# Changing a nanobody against Bradyrhizobium Bsl1637

The target, Bsl1637 protein from Bradyrhizobium: MTINTRNLRQITALRSQALEVLAANQARAADQSLSPADRQVATFDAEEAQAVLGILDSVKLNLGRRRQARSLHAYALF

The starting binder, a nanobody: QVQLVESGGGLVQPGRSLRLSCAASGYTIEFFTMAWYRQAPGKQRELVASIYNGGRTDYADSVKGRFTISRDNGKNTVYLQMNSLKPEDTAVYYCNVPAGDYWGQGTQVTVSS

A model of the two together, with the target as the first chain:
């Protein structure tokens, strides 16, 4: 899976969307008015949204580290 | 706001092909499940095809082997290629984001002699 995003603004927007998708599918997975098959798909989709959030959080952290490095060696000692 | 706009429907003869498009705005489709549904007059809406993160796809048995869901992430657009169309494929086709319950307004497909 490849995330094709370039800056913190774009990553922040995509993260917001992934959080909405996660919350929606967690609600659908718990919705007893849906069929068991529909709840299973929702559970899978929630897990996928959570994986996307993990990747976005990693990309966001790396961009922050680059900014810290350019603002005078906060991480030059590492 | 999320907006889904379907296009590409029409009247075609049996055995012909159509490609439907769903242009999304306000929502990035690349990493999230997108779906096509259809609803024939007097019938319940039914799932036709889904595309998941990573490109995995699922199809209703009635369309498997004839229809293909795909997406172009650069255009933020989902497609439904419909081959070997039959009269029973006649319906309004809807693009859907399952997670937020977002729907397009639909595009009519009519397959008739």
């Amino acid at each position: 899976m490849t995330i094709n995003t370039r800056n913190l603004r774009q990553i922040t927007a995509l993260r917001s969307q992934a959080l909405e998708v996660l919350a929606a599918n967690q609600a659908r997975a718990a919705d007893q008015s849906l069929s068991p098959a529909d709840r299973q798909v929702a559970t899978f989709d929630a897990e996928e949204a959570q994986a996307v959030l993990g990747i976005l959080d990693s990309v966001k952290l790396n961009l922050g580290r680059r900014r810290q490095a350019r603002s005078l060696h906060a991480y030059a000692l590492f | 706001q999320v907006q889904l706009v379907e296009s590409g429907g029409g009247l075609v003869q049996p055995g012909r092909s159509l490609r439907l498009s769903c242009a999304a705005s306000g929502y990035t489709i690349e990493f999230f499940t997108m779906a096509w549904y259809r609803q024939a007059p007097g019938k319940q809406r039914e799932l036709v095809a889904s595309i998941y993160n990573g490109g995995r796809t699922d199809y209703a048995d009635s369309v498997k082997g004839r229809f293909t869901i795909s997406r172009d992430n650069g255009k933020n657009t989902v497609y439904l290629q419909m081959n070997s169309l039959k009269p029973e494929d006649t319906a309004v086709y809807y693009c859907n984001v399952p997670a937020g319950d977002y729907w397009g307004q639909g595009t009519q497909v009519t397959v008739s002699s």

The site is helical, with hydrophobic target residues such as Leu14, Val21 and Val52 among polar Gln17, Glu20, Asp45 and Glu48. Every change is to the binder, and numbering is sequential along each chain. All structures and outcomes here are computed, not measured.

## Step 1: Tyr27Trp

Q: Tyr27, in CDR1, rests against target Gln17. Is Tyr27Trp predicted to outperform the starting design?

A: No, it falls far short, with no reliable placement on the target. The larger ring may not fit.

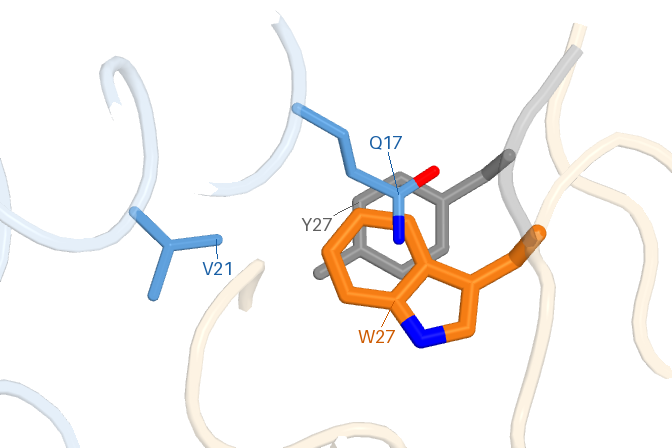
Tyr27Trp near Gln17 and Val21, with the old side chain gray, the new one orange and target residues blue. Each close-up shows one of several predicted models, with close polar atoms joined by dashes; the discussion ignores those that don't recur across predictions.

## Step 2: Thr33Arg

Q: Thr33, in CDR1, hydrogen-bonds to target Asp45. Does Thr33Arg push predicted affinity up or down?

A: Up, making this the running best. Arg33 forms a salt bridge with target Asp45 and a backbone hydrogen bond with Glu48, though binder Asn53 loses its bond to Glu48. Positive charge probably suits this acidic patch.

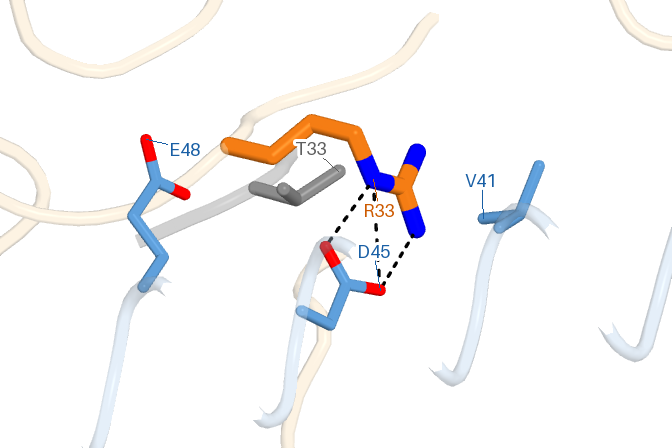
Thr33Arg near target Val41, Asp45 and Glu48.

## Step 3: Glu30Arg/Arg33Asp

Q: Glu30, in CDR1, has no steady contact, while Arg33 engages target Asp45 and Glu48. Would Glu30Arg/Arg33Asp make the modelled complex more or less stable?

A: Much less stable, with no dependable pose. The acidic patch may repel Asp33, but the two changes cannot be separated.

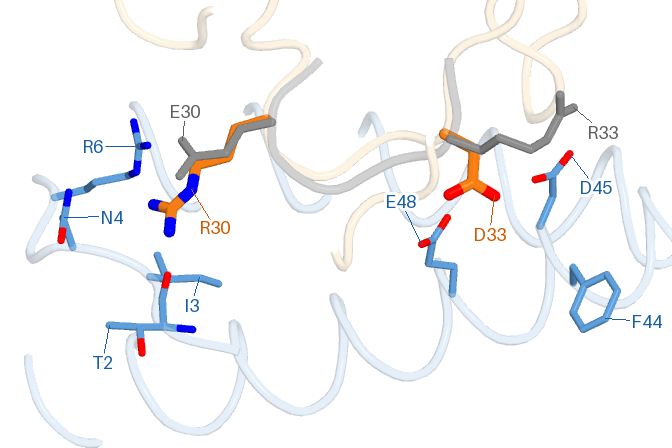
Glu30Arg/Arg33Asp laid onto the earlier pose, near target Arg6, Asp45 and Glu48.

## Step 4: Tyr27His/Arg33Asn

Q: Tyr27 touches target Gln17, and Arg33 pairs with Asp45. With Tyr27His/Arg33Asn, is the binder expected to become less sticky?

A: Yes, far less, and its placement is uncertain. Either the smaller ring or the lost charge could be responsible.

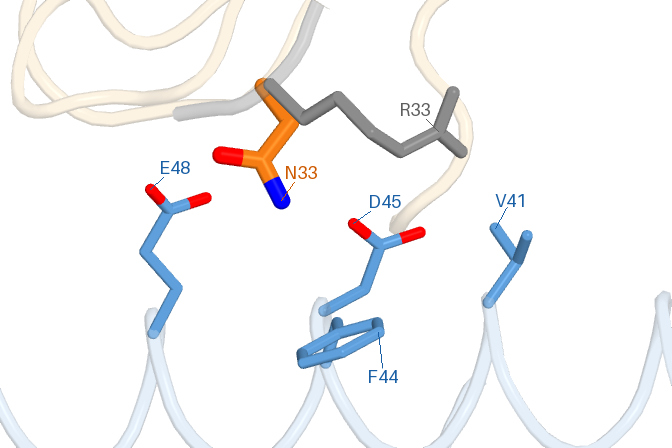
Arg33Asn, with the variant laid onto the earlier pose, near target Asp45 and Glu48.

## Step 5: Thr28Ile

Q: Thr28, in CDR1, shares a backbone hydrogen bond with target Gln17. Would Thr28Ile loosen the predicted grip?

A: No, it stays about the same, and Thr28 remains. Ile28 keeps the bond and touches target Ala13 and Leu14, but binder Phe32 loses Gln17, perhaps offsetting the gain.

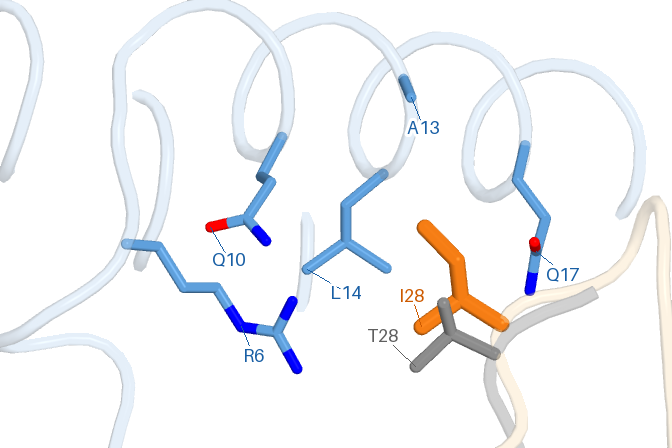
Thr28Ile near target Ala13, Leu14 and Gln17.

## Step 6: Phe32Ser

Q: Phe32, in CDR1, nestles among target Leu14, Gln17, Ala18, Val21, Ala49 and Val52. Is Phe32Ser predicted to outperform the running best?

A: No, it does far worse, with no convincing pose. Small, polar serine presumably leaves this largely hydrophobic pocket empty.

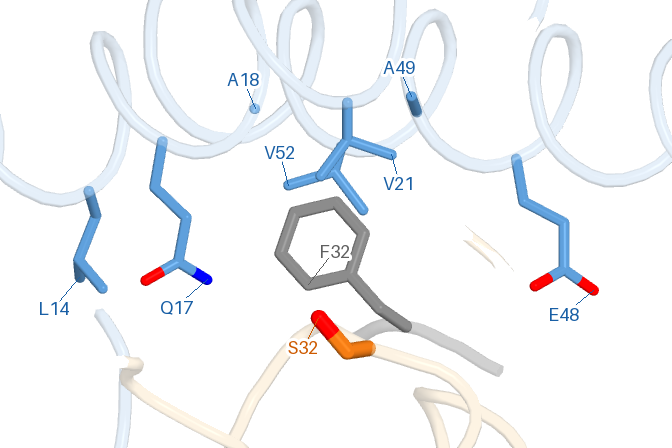
Phe32Ser near target Leu14, Ala18, Val21 and Val52.

## Step 7: Phe32Leu

Q: Leucine is hydrophobic, like the Phe32 lying between target Val21 and Val52. Does Phe32Leu move predicted affinity up or down?

A: Sharply down, again without a trustworthy pose. The pocket seems to need the ring's size and flat shape too.

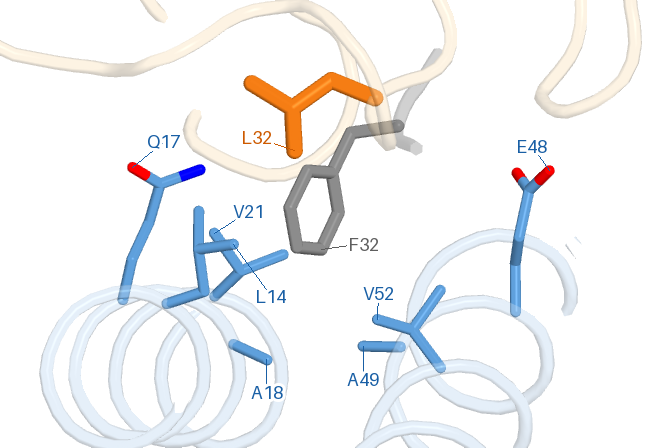
Phe32Leu near target Ala18, Val21, Ala49 and Val52.

## Step 8: Asn53Arg/Gly100Leu

Q: Asn53, in CDR2, touches target Met1, while Gly100, in CDR3, has no steady partner. Would Asn53Arg/Gly100Leu leave the modelled complex more or less stable?

A: More stable, and both changes enter the running best. The pose shifts: Arg53 forms a salt bridge with target Glu48, Leu100 lies against Glu20 and Val21, and binder Phe31 gains contact with target Val52. Charge pairing and hydrophobic burial may both help, but neither is tested alone.

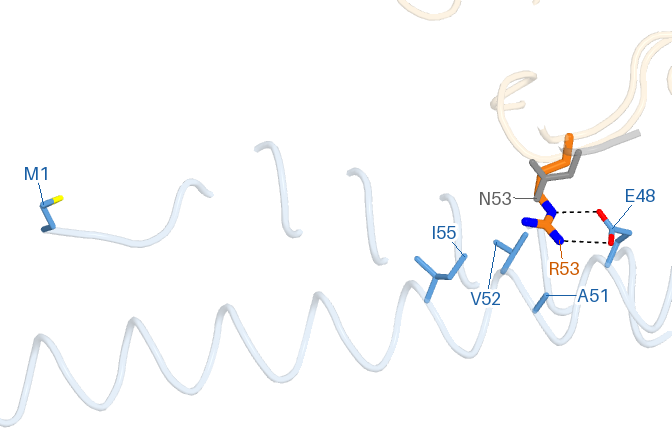
Asn53Arg near target Met1, Glu48 and Val52.

## Step 9: Ala99Gln

Q: Ala99, in CDR3, touches target Asp45 and has backbone hydrogen bonds with Asn25 and Arg28. Is Ala99Gln expected to make the binder less sticky?

A: Yes, less sticky. Gln99 keeps these contacts and adds target Val21, so the contacts do not explain the decline. The longer side chain may be cramped.

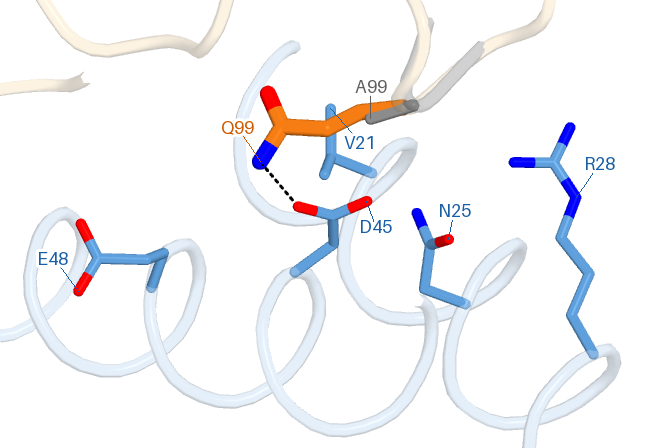
Ala99Gln near target Val21, Asn25, Arg28 and Asp45.

## Step 10: Arg33Phe

Q: Arg33 makes a salt bridge with target Asp45. With Arg33Phe, would the modelled binder lose grip?

A: Yes, a great deal, and no clear pose emerges. A bulky nonpolar ring offers the carboxylate neither charge nor a conventional hydrogen bond, which likely matters.

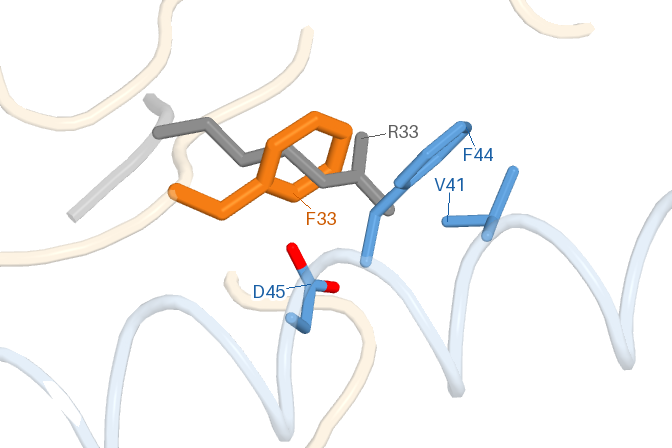
Arg33Phe near target Val41, Phe44 and Asp45.

## Step 11: Phe32Tyr

Q: Phe32 now contacts target Gln17, Ala18, Val21, Ala49 and Val52. Is Phe32Tyr predicted to bind better than the running best?

A: No, far worse. Tyr32 retains only target Val21 and Val52. The pocket probably has neither room nor a partner for the hydroxyl.

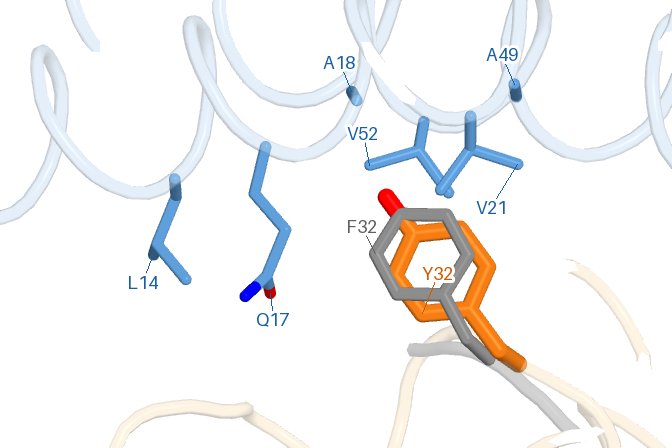
Phe32Tyr near target Ala18, Val21, Ala49 and Val52.

## Step 12: Leu100Phe

Q: Leu100 lies against target Glu20 and Val21. Which way does Leu100Phe push predicted affinity?

A: Steeply down. Phe100 touches the same residues, but binder Thr28 loses target Leu14 and Gln17, and binder Tyr102 loses target Glu20. The ring may pry other contacts apart.

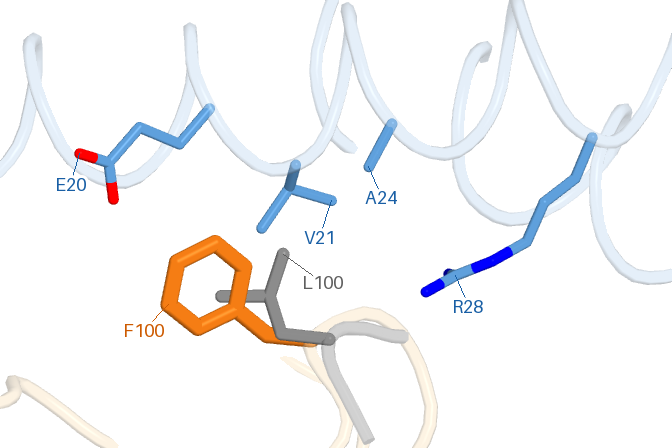
Leu100Phe near target Glu20, Val21 and Ala24.

## Step 13: Phe32Leu

Q: With Arg53 and Leu100 present, Phe32 still spans target Ala18, Val21 and Val52. Would Phe32Leu make this modelled complex more or less stable?

A: Far less stable. The binder takes a different pose, where Leu32 reaches only target Val52. This suggests that the ring anchors the binder's orientation.

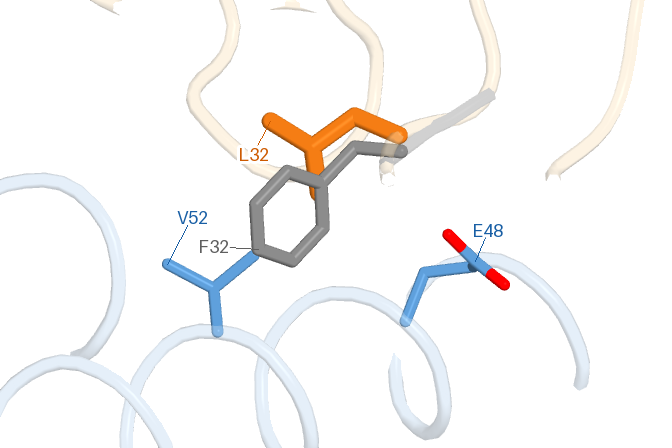
Phe32Leu near target Glu48 and Val52, with the old binder laid onto the new pose.

## Step 14: Tyr27Ser

Q: Tyr27 still leans on target Gln17. Does Tyr27Ser lower the expected stickiness?

A: Yes, greatly, leaving the pose unresolved. Since both larger and smaller replacements fare poorly, tyrosine's particular fit may support the loop; its contact with target Gln17 hardly explains so much.

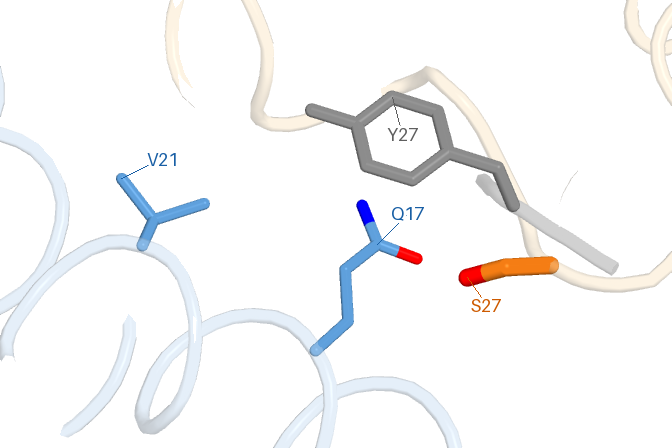
Tyr27Ser laid onto the earlier pose, near target Gln17 and Val21.

## Step 15: Arg33Thr

Q: Arg33 pairs with target Asp45. If Arg33Thr restores the original residue, does the predicted grip loosen?

A: No, it is about the same, and Arg33 stays. The pose shifts, Thr33 hydrogen-bonds to target Asp45, and binder Ala99 loses its backbone bonds. With Arg53 and Leu100 present, a neutral hydrogen bond here apparently suffices.

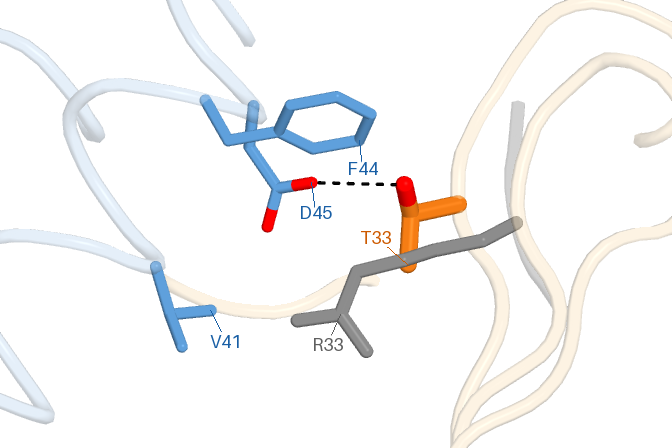
Arg33Thr near target Val41, Phe44 and Asp45.

## Step 16: Thr28Ile

Q: Thr28 now touches target Leu14 besides its backbone bond with Gln17. Is Thr28Ile predicted to outperform the running best?

A: Yes, and it is carried forward. Ile28 keeps both contacts and adds target Ala13, while binder Arg33 gains target Phe44 and binder Ala99 gains target Val21. The shifted pose from step 8 may let this hydrophobic side chain pay off where it previously made little difference.

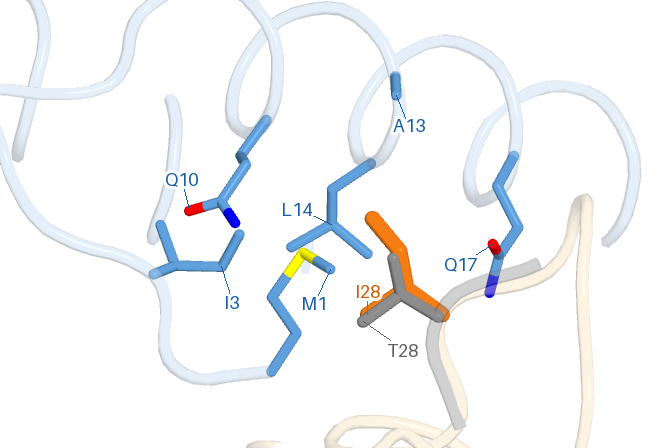
Thr28Ile near target Gln10, Ala13, Leu14 and Gln17.

## Step 17: Ala99Ser

Q: Ala99 touches target Val21 and Asp45, with backbone bonds to Asn25 and Arg28. Does Ala99Ser send predicted affinity up or down?

A: Neither, it seems, so Ala99 stays. Ser99 keeps everything except target Val21. Small size may matter more here than polarity.

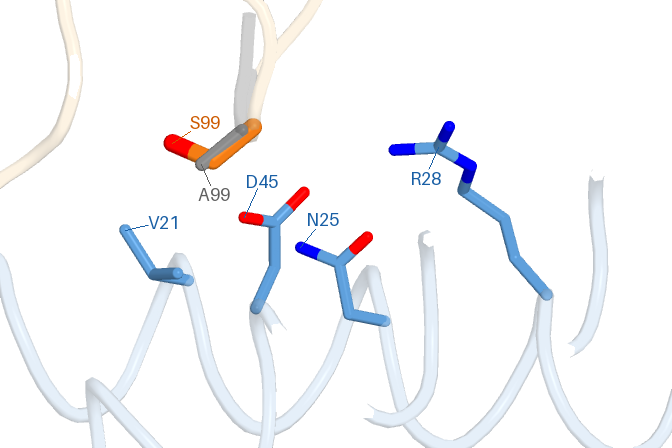
Ala99Ser near target Val21, Asn25, Arg28 and Asp45.

## Step 18: Tyr102Pro

Q: Tyr102, in CDR3, hydrogen-bonds to target Glu20. With Tyr102Pro, is the modelled complex more or less stable?

A: Much less stable. Pro102 makes no steady contact, and binder Ala99 loses its bonds with target Asn25 and Arg28. Proline removes the hydroxyl and probably distorts the loop.

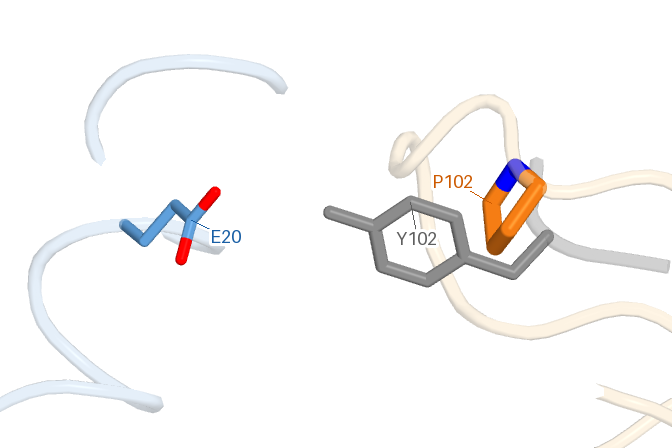
Tyr102Pro near target Glu20.

## What this target wants

The overall best carries Thr28Ile/Thr33Arg/Asn53Arg/Gly100Leu. It has a confidently modelled interface and is predicted to bind far better than the starting design.

Its sequence: QVQLVESGGGLVQPGRSLRLSCAASGYIIEFFRMAWYRQAPGKQRELVASIYRGGRTDYADSVKGRFTISRDNGKNTVYLQMNSLKPEDTAVYYCNVPALDYWGQGTQVTVSS

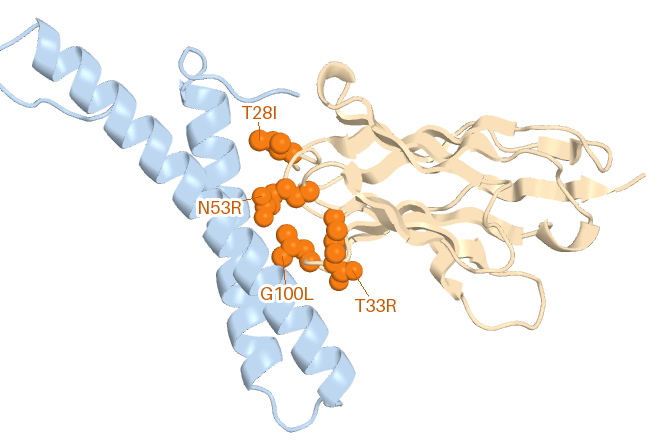
The final complex, target pale blue and binder pale orange, with side chains that differ from the start as orange spheres.

The predictions favor a hydrophobic center: binder Phe32 among target Ala18, Val21, Ala49 and Val52, flanked by binder Phe31 on target Leu14 and Val52, and binder Ile28 on target Ala13 and Leu14. At the acidic patch they favor binder Arg33 against target Asp45, though threonine can serve about as well, and binder Arg53 against target Glu48. The latter arrives together with binder Leu100, which covers target Glu20 and Val21, so they share the credit.

They also favor keeping binder Tyr27 beside target Gln17, binder Tyr102 bonded to target Glu20, and a small residue at binder position 99, with its backbone bonds to target Asn25 and Arg28. They argue against serine, leucine or tyrosine at binder position 32, tryptophan or serine at 27, phenylalanine at 33 or 100, glutamine at 99 and proline at 102.